Changing an antibody Fv against an SH3b domain-containing protein from Streptomyces termitum

Target: MAVKYYPVAPGYRLNVRSGPGTHYPVVRVLAEGATVPVHCQKPGEWVTGPYGTSCVWDSIGAGQYVSDSYVRTGSDGYVAPRCA

Starting Fv, numbered sequentially along each chain: VH: EVKLHQSGAELVNPGASVKISCKAPGYISSKLYIEWVKQRPGHGLEWIGEIFVRNGVTNYNEKFKDKATFTADTSSNTAYMQLSSLTSDDSAVYYCAKDFIAYWGQGTTVTVSS VL: DIELTQSPSSMYASLGERVTITCKASQDVYSLFNWFQQKPGKSPKTLIYHTDDLMDGVPSRFSGSGSGQDYSLIISSLEFEDMGIYYCLQFYDTLKTFGGGTKLELK

Predicted complex (target, then binder):
């Protein structure tokens, strides 16, 4: 299946990290209204965002991760394959 | 998966208000939005807006912001849409939906009498 | 507002025929796109979500495709029960918008 895109929660700018946690460097910042490709998902740091508290992180590109607690996937679980 | 259940048909007078319910039984995601759609013969489908059930945050289509008001009751997983100051243009079938409009309620017909 | 131009607005087709319905968005919608069927007096039924994902219980003769601005719903071999009105939806924008509909009738 092709990679699926999902919107970031309305009204939020979102840090993109180099790994699945807030202790990894920010590599870029997504503007409000961003939509991201979710290539794979993996557990990482627990983050509280607009969609609740989650340890799921979404890989949106090579070395690019965002917390799933900011991404409107419509699901509390995984919507993409687990990352290797 | 889980069917959305809406309240029954309404026959109302011009100038009145009506409140339509939409219940999402079964498992409810912490990411649940309930979305509302209007359908009139010859006018297609129009998205009215949505409510994030967990915290009540709303997004309205600007066209409907002075017509529709959304609320939600998280304890019953029920969303509500109130339509105010009803006119004949508000006579329509109103649907609720969830998961990016993937699952639809059965519809609620509102008829505004003369 | 993201406008969806759905084509055709109506059509006749024969049983067993391959049917293609298209929607063109006024800008890239990143495959955030659904297709619905509606029969008279009934609520819409979602056939395809996220461009190409078949909903549970929808016959395999239905498929979806597309990217960018251009999206299609395909019925590989038309059946009698496929009559009705078909709609597309984009949900890329917070303001969700629908196509104008395609009425599908048997010859």
């Amino acid at each position: 299946m092709a990679v699926k895109y999902y919107p970031v929660a309305p009204g939020y700018r979102l840090n993109v990290r180099s790994g699945p946690g807030t202790h990894y460097p920010v590599v870029r910042v997504l503007a409000e209204g961003a939509t991201v490709p979710v290539h794979c998902q993996k557990p990482g740091e627990w983050v509280t965002g607009p969609y609740g508290t989650s340890c799921v992180w979404d890989s949106i590109g090579a070395g690019q991760y965002v917390s799933d607690s900011y991404v409107r996937t419509g699901s509390d679980g995984y919507v993409a394959p687990r990352c290797a | 998966e889980v069917k959305l259940h809406q309240s029954g048909a309404e026959l109302v007078n011009p100038g009145a208000s009506v409140k339509i319910s939409c219940k999402a039984p079964g498992y409810i995601s912490s990411k649940l939005y309930i979305e509302w759609v209007k359908q009139r013969p010859g006018h297609g489908l129009e998205w009215i807006g949505e409510i994030f059930v967990r915290n009540g945050v709303t997004n309205y289509n600007e066209k409907f912001k002075d017509k529709a008001t959304f609320t939600a009751d998280t304890s019953s997983n029920t969303a509500y849409m109130q339509l105010s100051s009803l006119t004949s243009d508000d006579s329509a079938v109103y649907y609720c939906a969830k998961d990016f409009i993937a699952y639809w309620g059965q519809g609620t017909t509102v008829t505004v009498s003369s | 507002d993201i406008e969806l131009t759905q084509s055709p607005s109506s059509m006749y087709a024969s049983l067993g025929e391959r049917v293609t319905i298209t929607c063109k968005a006024s800008q890239d919608v990143y495959s955030l796109f659904n297709w619905f069927q509606q029969k008279p007096g009934k609520s819409p039924k979602t056939l395809i979500y996220h461009t190409d994902d078949l909903m549970d219980g929808v016959p395999s003769r239905f498929s979806g495709s597309g990217s960018g601005q251009d999206y299609s719903l395909i019925i590989s071999s038309l059946e009698f029960e496929d009559m009705g009105i078909y709609y597309c939806l984009q949900f890329y924008d917070t303001l969700k918008t629908f196509g104008g509909g395609t009425k599908l009738e048997l010859k």

None of these antibodies has been made or tested; all structures and binding effects are computed.

What does heavy-chain V57A do in CDR-H2?

Prediction: Binding is expected to stay about the same. Neither valine nor alanine makes steady contact with the target. The starting design remains the parent, the best design so far.

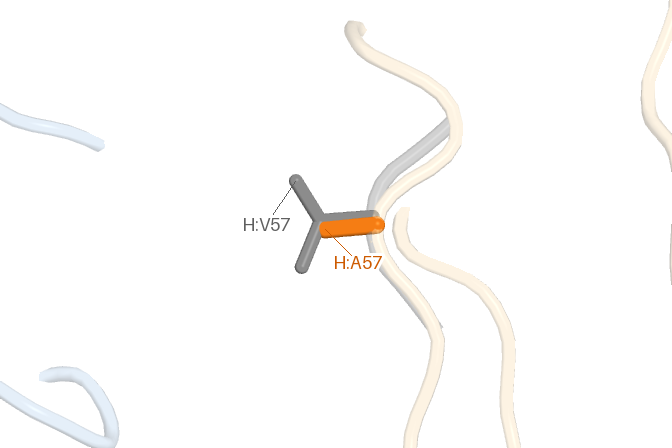
Heavy-chain V57A has no target residue near enough to draw; close-ups show old side chains gray, new ones orange and target residues blue. Throughout, dashed lines are the polar contacts of just the one model drawn; only those that persist from model to model count as bonds in the text.

How does heavy-chain S29E, in CDR-H1, affect binding?

Prediction: It is predicted to weaken binding greatly. S29 hydrogen-bonds to target D76, whereas the variant has no reliably modelled complex. Glutamate probably crowds the site and repels the aspartate.

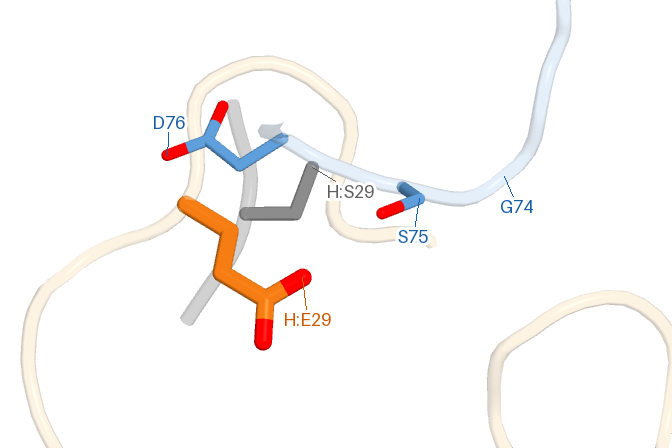
Heavy-chain S29E with target G74, S75 and D76.

What follows from heavy-chain R54M in CDR-H2?

Prediction: This change is predicted to diminish binding sharply, leaving the variant's placement uncertain. R54 only grazes target P50, Y51 and G52, so its contacts do not explain the loss.

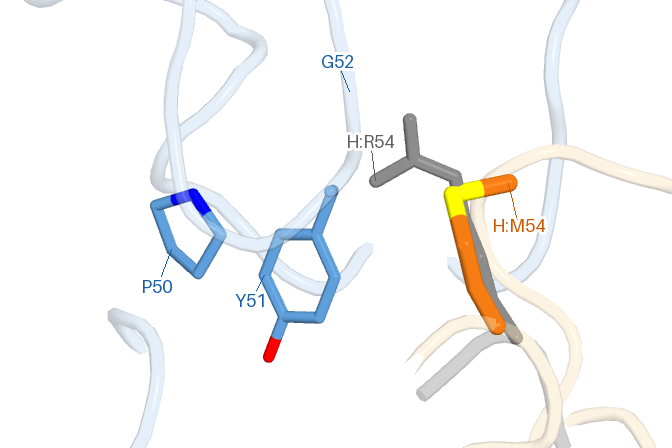
Heavy-chain R54M with target P50, Y51 and G52.

What about heavy-chain S30K in CDR-H1?

Prediction: Lysine is predicted to strengthen binding. Serine's side chain hydrogen-bonds to target D76 and the target Y51 backbone. Lysine instead reaches the target T53 backbone and lies against D76, preserving its own backbone bond to that residue. Heavy-chain K31 also gains a hydrogen bond to the target S75 backbone. Longer reach and positive charge plausibly suit this acidic spot. The variant becomes the parent.

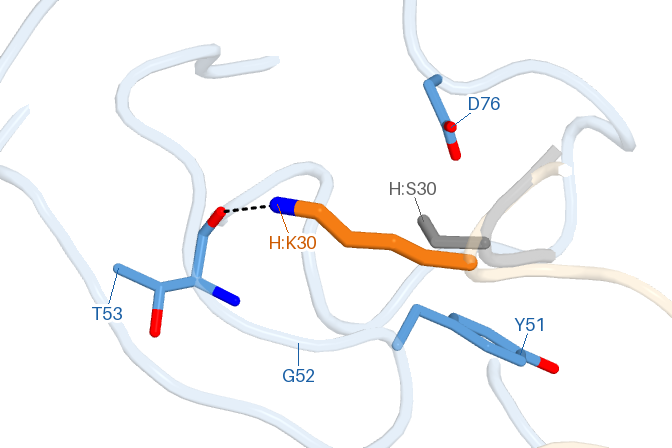
Heavy-chain S30K with target Y51, G52, T53 and D76.

How does heavy-chain Y27D + Y33V + F52H, spanning CDR-H1 and CDR-H2, compare?

Prediction: The combination is predicted to weaken binding severely. In the parent, Y27 hydrogen-bonds to target D76, F52 rests against target Y51, and Y33 hydrogen-bonds to Y51 while touching target R72. No dependable complex emerges for the variant. Lost aromatic packing or an acid near D76 could be responsible, but the changes cannot be separated.

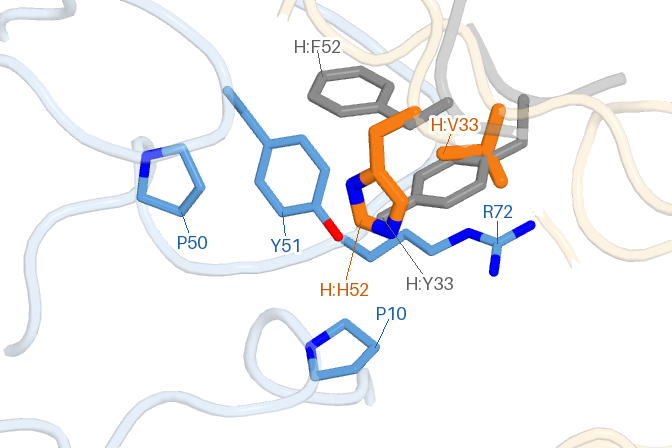
Heavy-chain Y33V + F52H with target P10, P50, Y51 and R72.

What happens with heavy-chain Y33K?

Prediction: It is predicted to diminish binding greatly, with no clear binding arrangement. Lysine removes the ring that lies against target Y51 and R72, and its charge may repel the arginine.

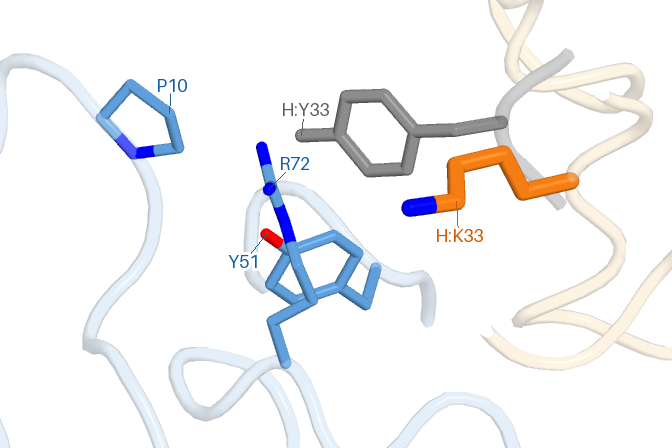
Heavy-chain Y33K with target P10, Y51 and R72.

What is the effect of heavy-chain S29G + light-chain Y30I + light-chain Y49R?

Prediction: Together they are predicted to weaken binding sharply, and the complex becomes uncertain. Glycine lacks the hydroxyl that S29 offers target D76. Isoleucine replaces a CDR-L1 ring resting on target Y5, while framework Y49 has no steady target contact to lose. The blame cannot be assigned to any one change.

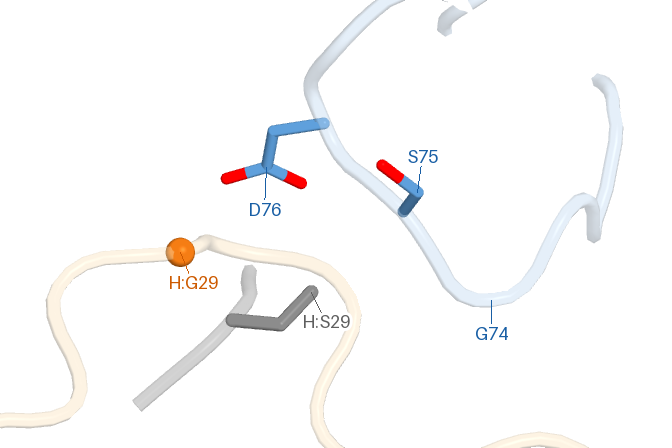
Heavy-chain S29G with target G74, S75 and D76.

How does heavy-chain S29F fare?

Prediction: Phenylalanine is predicted to diminish binding severely. The variant cannot be placed with confidence. A bulky nonpolar ring cannot reproduce serine's hydrogen bond to target D76, which likely matters here.

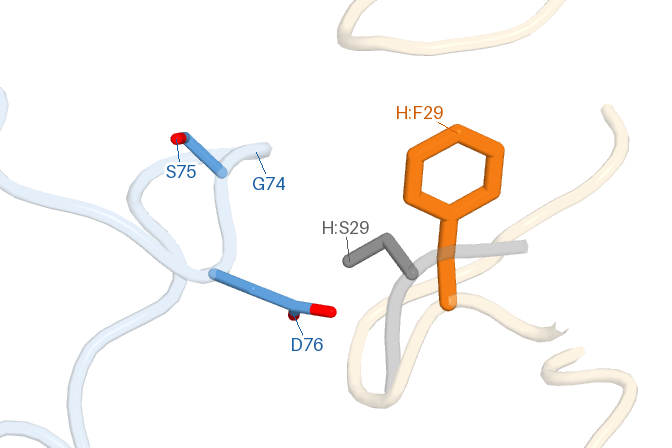
Heavy-chain S29F with target G74, S75 and D76.

What does heavy-chain F100Y do in CDR-H3?

Prediction: It is predicted to weaken binding. Tyrosine retains phenylalanine's packing against target P7 and R72 and adds a hydrogen bond to the R72 backbone. These contacts do not explain the decline, though stripping water from the hydroxyl might cost more than the bond returns.

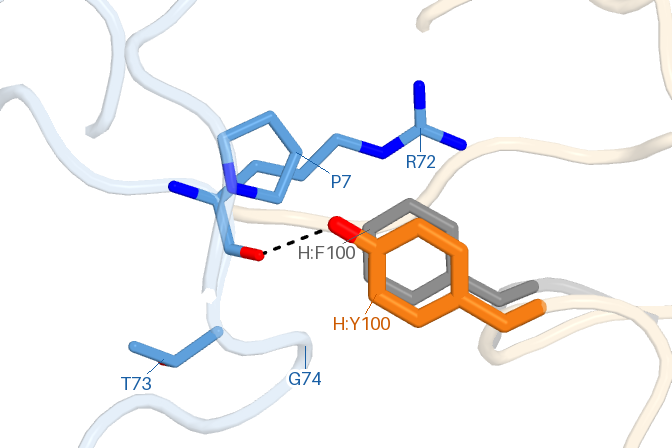
Heavy-chain F100Y with target P7, R72, T73 and G74.

What comes of heavy-chain K30S + heavy-chain Y33F + light-chain Y30Q?

Prediction: This set is predicted to diminish binding. Serine hydrogen-bonds to target D76 but misses the target T53 backbone, and heavy-chain K31 loses its bond to target S75. F33 keeps the ring contacts without the hydrogen bond to target Y51. Light-chain Q30 trades packing against target Y5 for a hydrogen bond to target T35. Undoing S30K probably contributes, though the others may too.

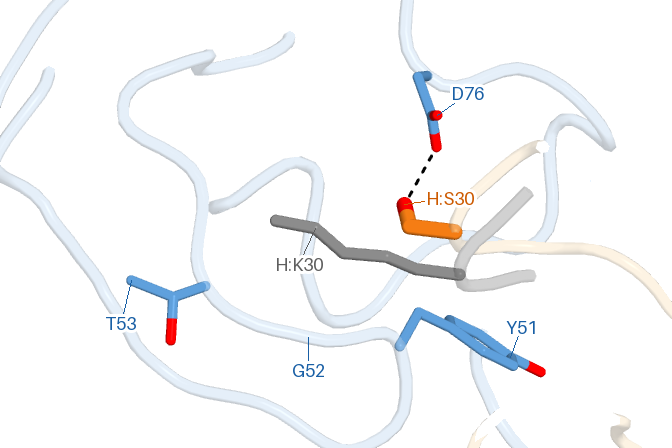
Heavy-chain K30S with target Y51, G52, T53 and D76.

What about heavy-chain S29Y?

Prediction: Tyrosine is predicted to weaken binding. It merely brushes target D76, where serine forms a hydrogen bond. Heavy-chain Y27 loses its bond to D76, and heavy-chain K31 lets go of target S75. New contacts, from the K31 backbone to D76 and from heavy-chain F100 to target T73, apparently do not compensate. The position seems to need a small hydrogen-bond donor.

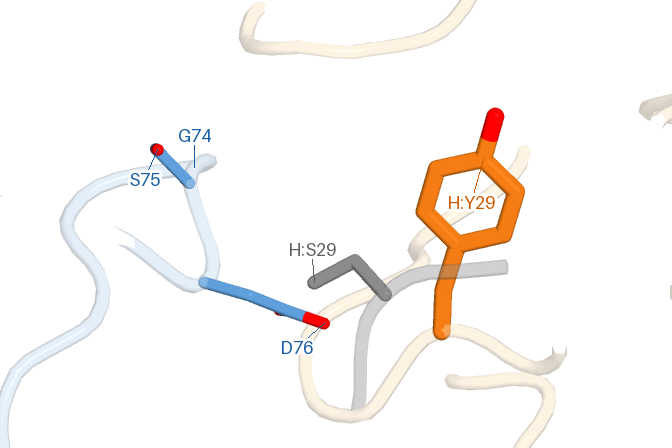
Heavy-chain S29Y with target G74, S75 and D76.

How does light-chain Y30L, in CDR-L1, affect binding?

Prediction: Leucine is predicted to boost binding. It keeps tyrosine's contact with target Y5 and also nestles against target T35, suggesting that its shape fits these strand residues better. Isoleucine and glutamine appear here only alongside other changes, so their own fit is unknown. This variant becomes the parent.

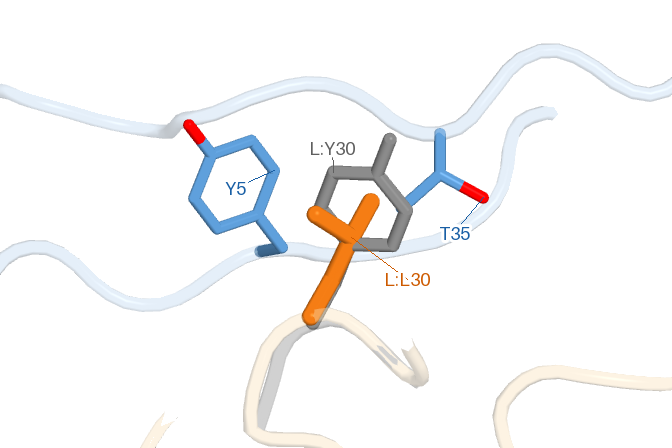
Light-chain Y30L with target Y5 and T35.

What follows from light-chain S31N, next door?

Prediction: Binding is predicted to be essentially unchanged. Neither small polar side chain engages the target steadily, and the parent stays.

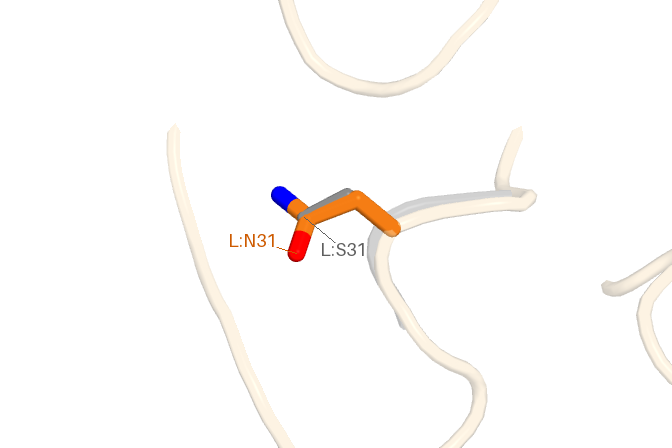
Light-chain S31N, with no target residue near enough to draw.

How does heavy-chain D99P + heavy-chain F100Y + light-chain D53N compare?

Prediction: The variant is predicted to diminish binding greatly and yields no trustworthy complex. D99 only skims target G74, but proline could distort CDR-H3, where F100 meets target P7 and R72. D53N removes the charge behind a CDR-L2 salt bridge to target K4. F100Y is unfavorable alone; the further loss cannot be divided between the other changes.

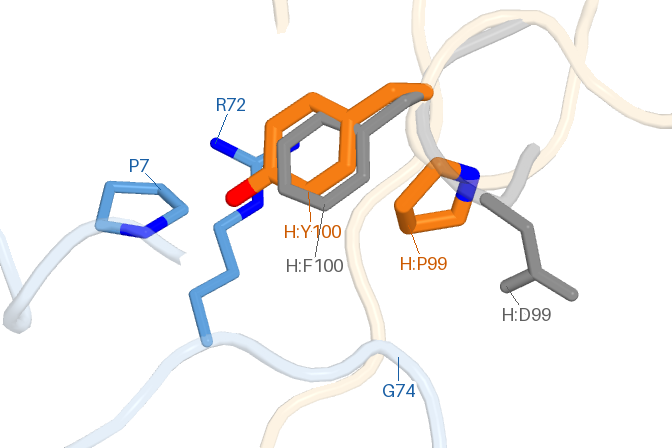
Heavy-chain D99P + F100Y, laid onto the parent's pose, with target P7, R72 and G74.

What happens with heavy-chain E35Y + light-chain S31N + light-chain L32Q?

Prediction: The combination is predicted to strengthen binding. In CDR-H1, E35 forms a salt bridge with target R72 in the starting design but hardly reaches it in the parent; Y35 hydrogen-bonds to it. N31 now touches target A2 and hydrogen-bonds to the target V3 backbone, while Q32 keeps leucine's contact with target Y5.

Elsewhere, heavy-chain R54 bonds to the target Y51 backbone, heavy-chain F100 meets target Y6, and light-chain T51 meets target A2. Light-chain K96 no longer sits near the like charge of target R72, although heavy-chain K31 loses its bond to the target S75 backbone. Since S31N alone makes no clear difference, the gain probably needs at least one of its companions. All three are carried forward.

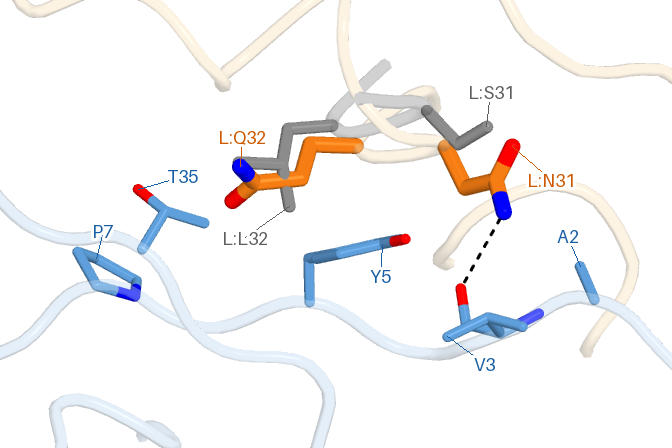
Light-chain S31N + L32Q with target A2, V3, Y5, P7 and T35.

This variant is the best overall. It carries heavy-chain S30K + E35Y and light-chain Y30L + S31N + L32Q, has a confidently modelled interface, and is predicted to bind far more strongly than the starting design.

Final Fv: VH: EVKLHQSGAELVNPGASVKISCKAPGYISKKLYIYWVKQRPGHGLEWIGEIFVRNGVTNYNEKFKDKATFTADTSSNTAYMQLSSLTSDDSAVYYCAKDFIAYWGQGTTVTVSS VL: DIELTQSPSSMYASLGERVTITCKASQDVLNQFNWFQQKPGKSPKTLIYHTDDLMDGVPSRFSGSGSGQDYSLIISSLEFEDMGIYYCLQFYDTLKTFGGGTKLELK

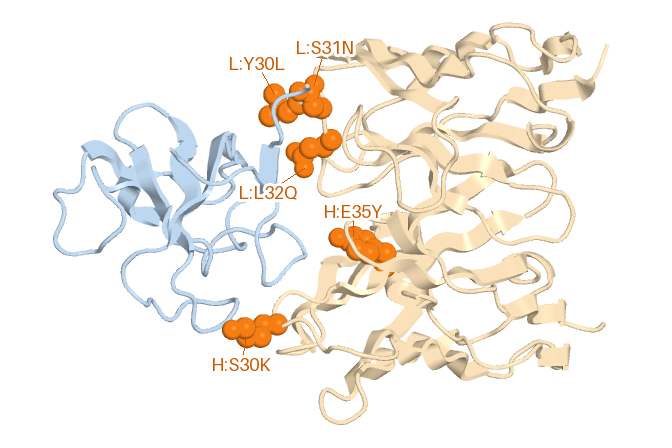
The final complex, with the target pale blue, the binder pale orange and side chains that differ from the start as orange spheres.

For this target, the predictions favor heavy-chain hydrogen-bond donors around target D76: tyrosine at 27, small serine at 29 and long, positive lysine at 30. Heavy-chain K31, never varied, forms a salt bridge with target D68. Around target Y51 and R72, they favor the rings of heavy-chain Y33, F52 and F100, along with R54. Heavy-chain E50 supplies a salt bridge to R72, and Y35 a hydrogen bond.

On the light chain, they favor leucine at 30 against target Y5 and T35, with polar N31 and Q32 supported only in combination with heavy-chain Y35. Light-chain H50 hydrogen-bonds to target K4 and Y5, while acidic D52 and D53 pair with K4.

The predictions argue against acidic or bulky residues at heavy-chain 29, lysine at heavy-chain 33, methionine at heavy-chain 54 and an added hydroxyl at heavy-chain 100.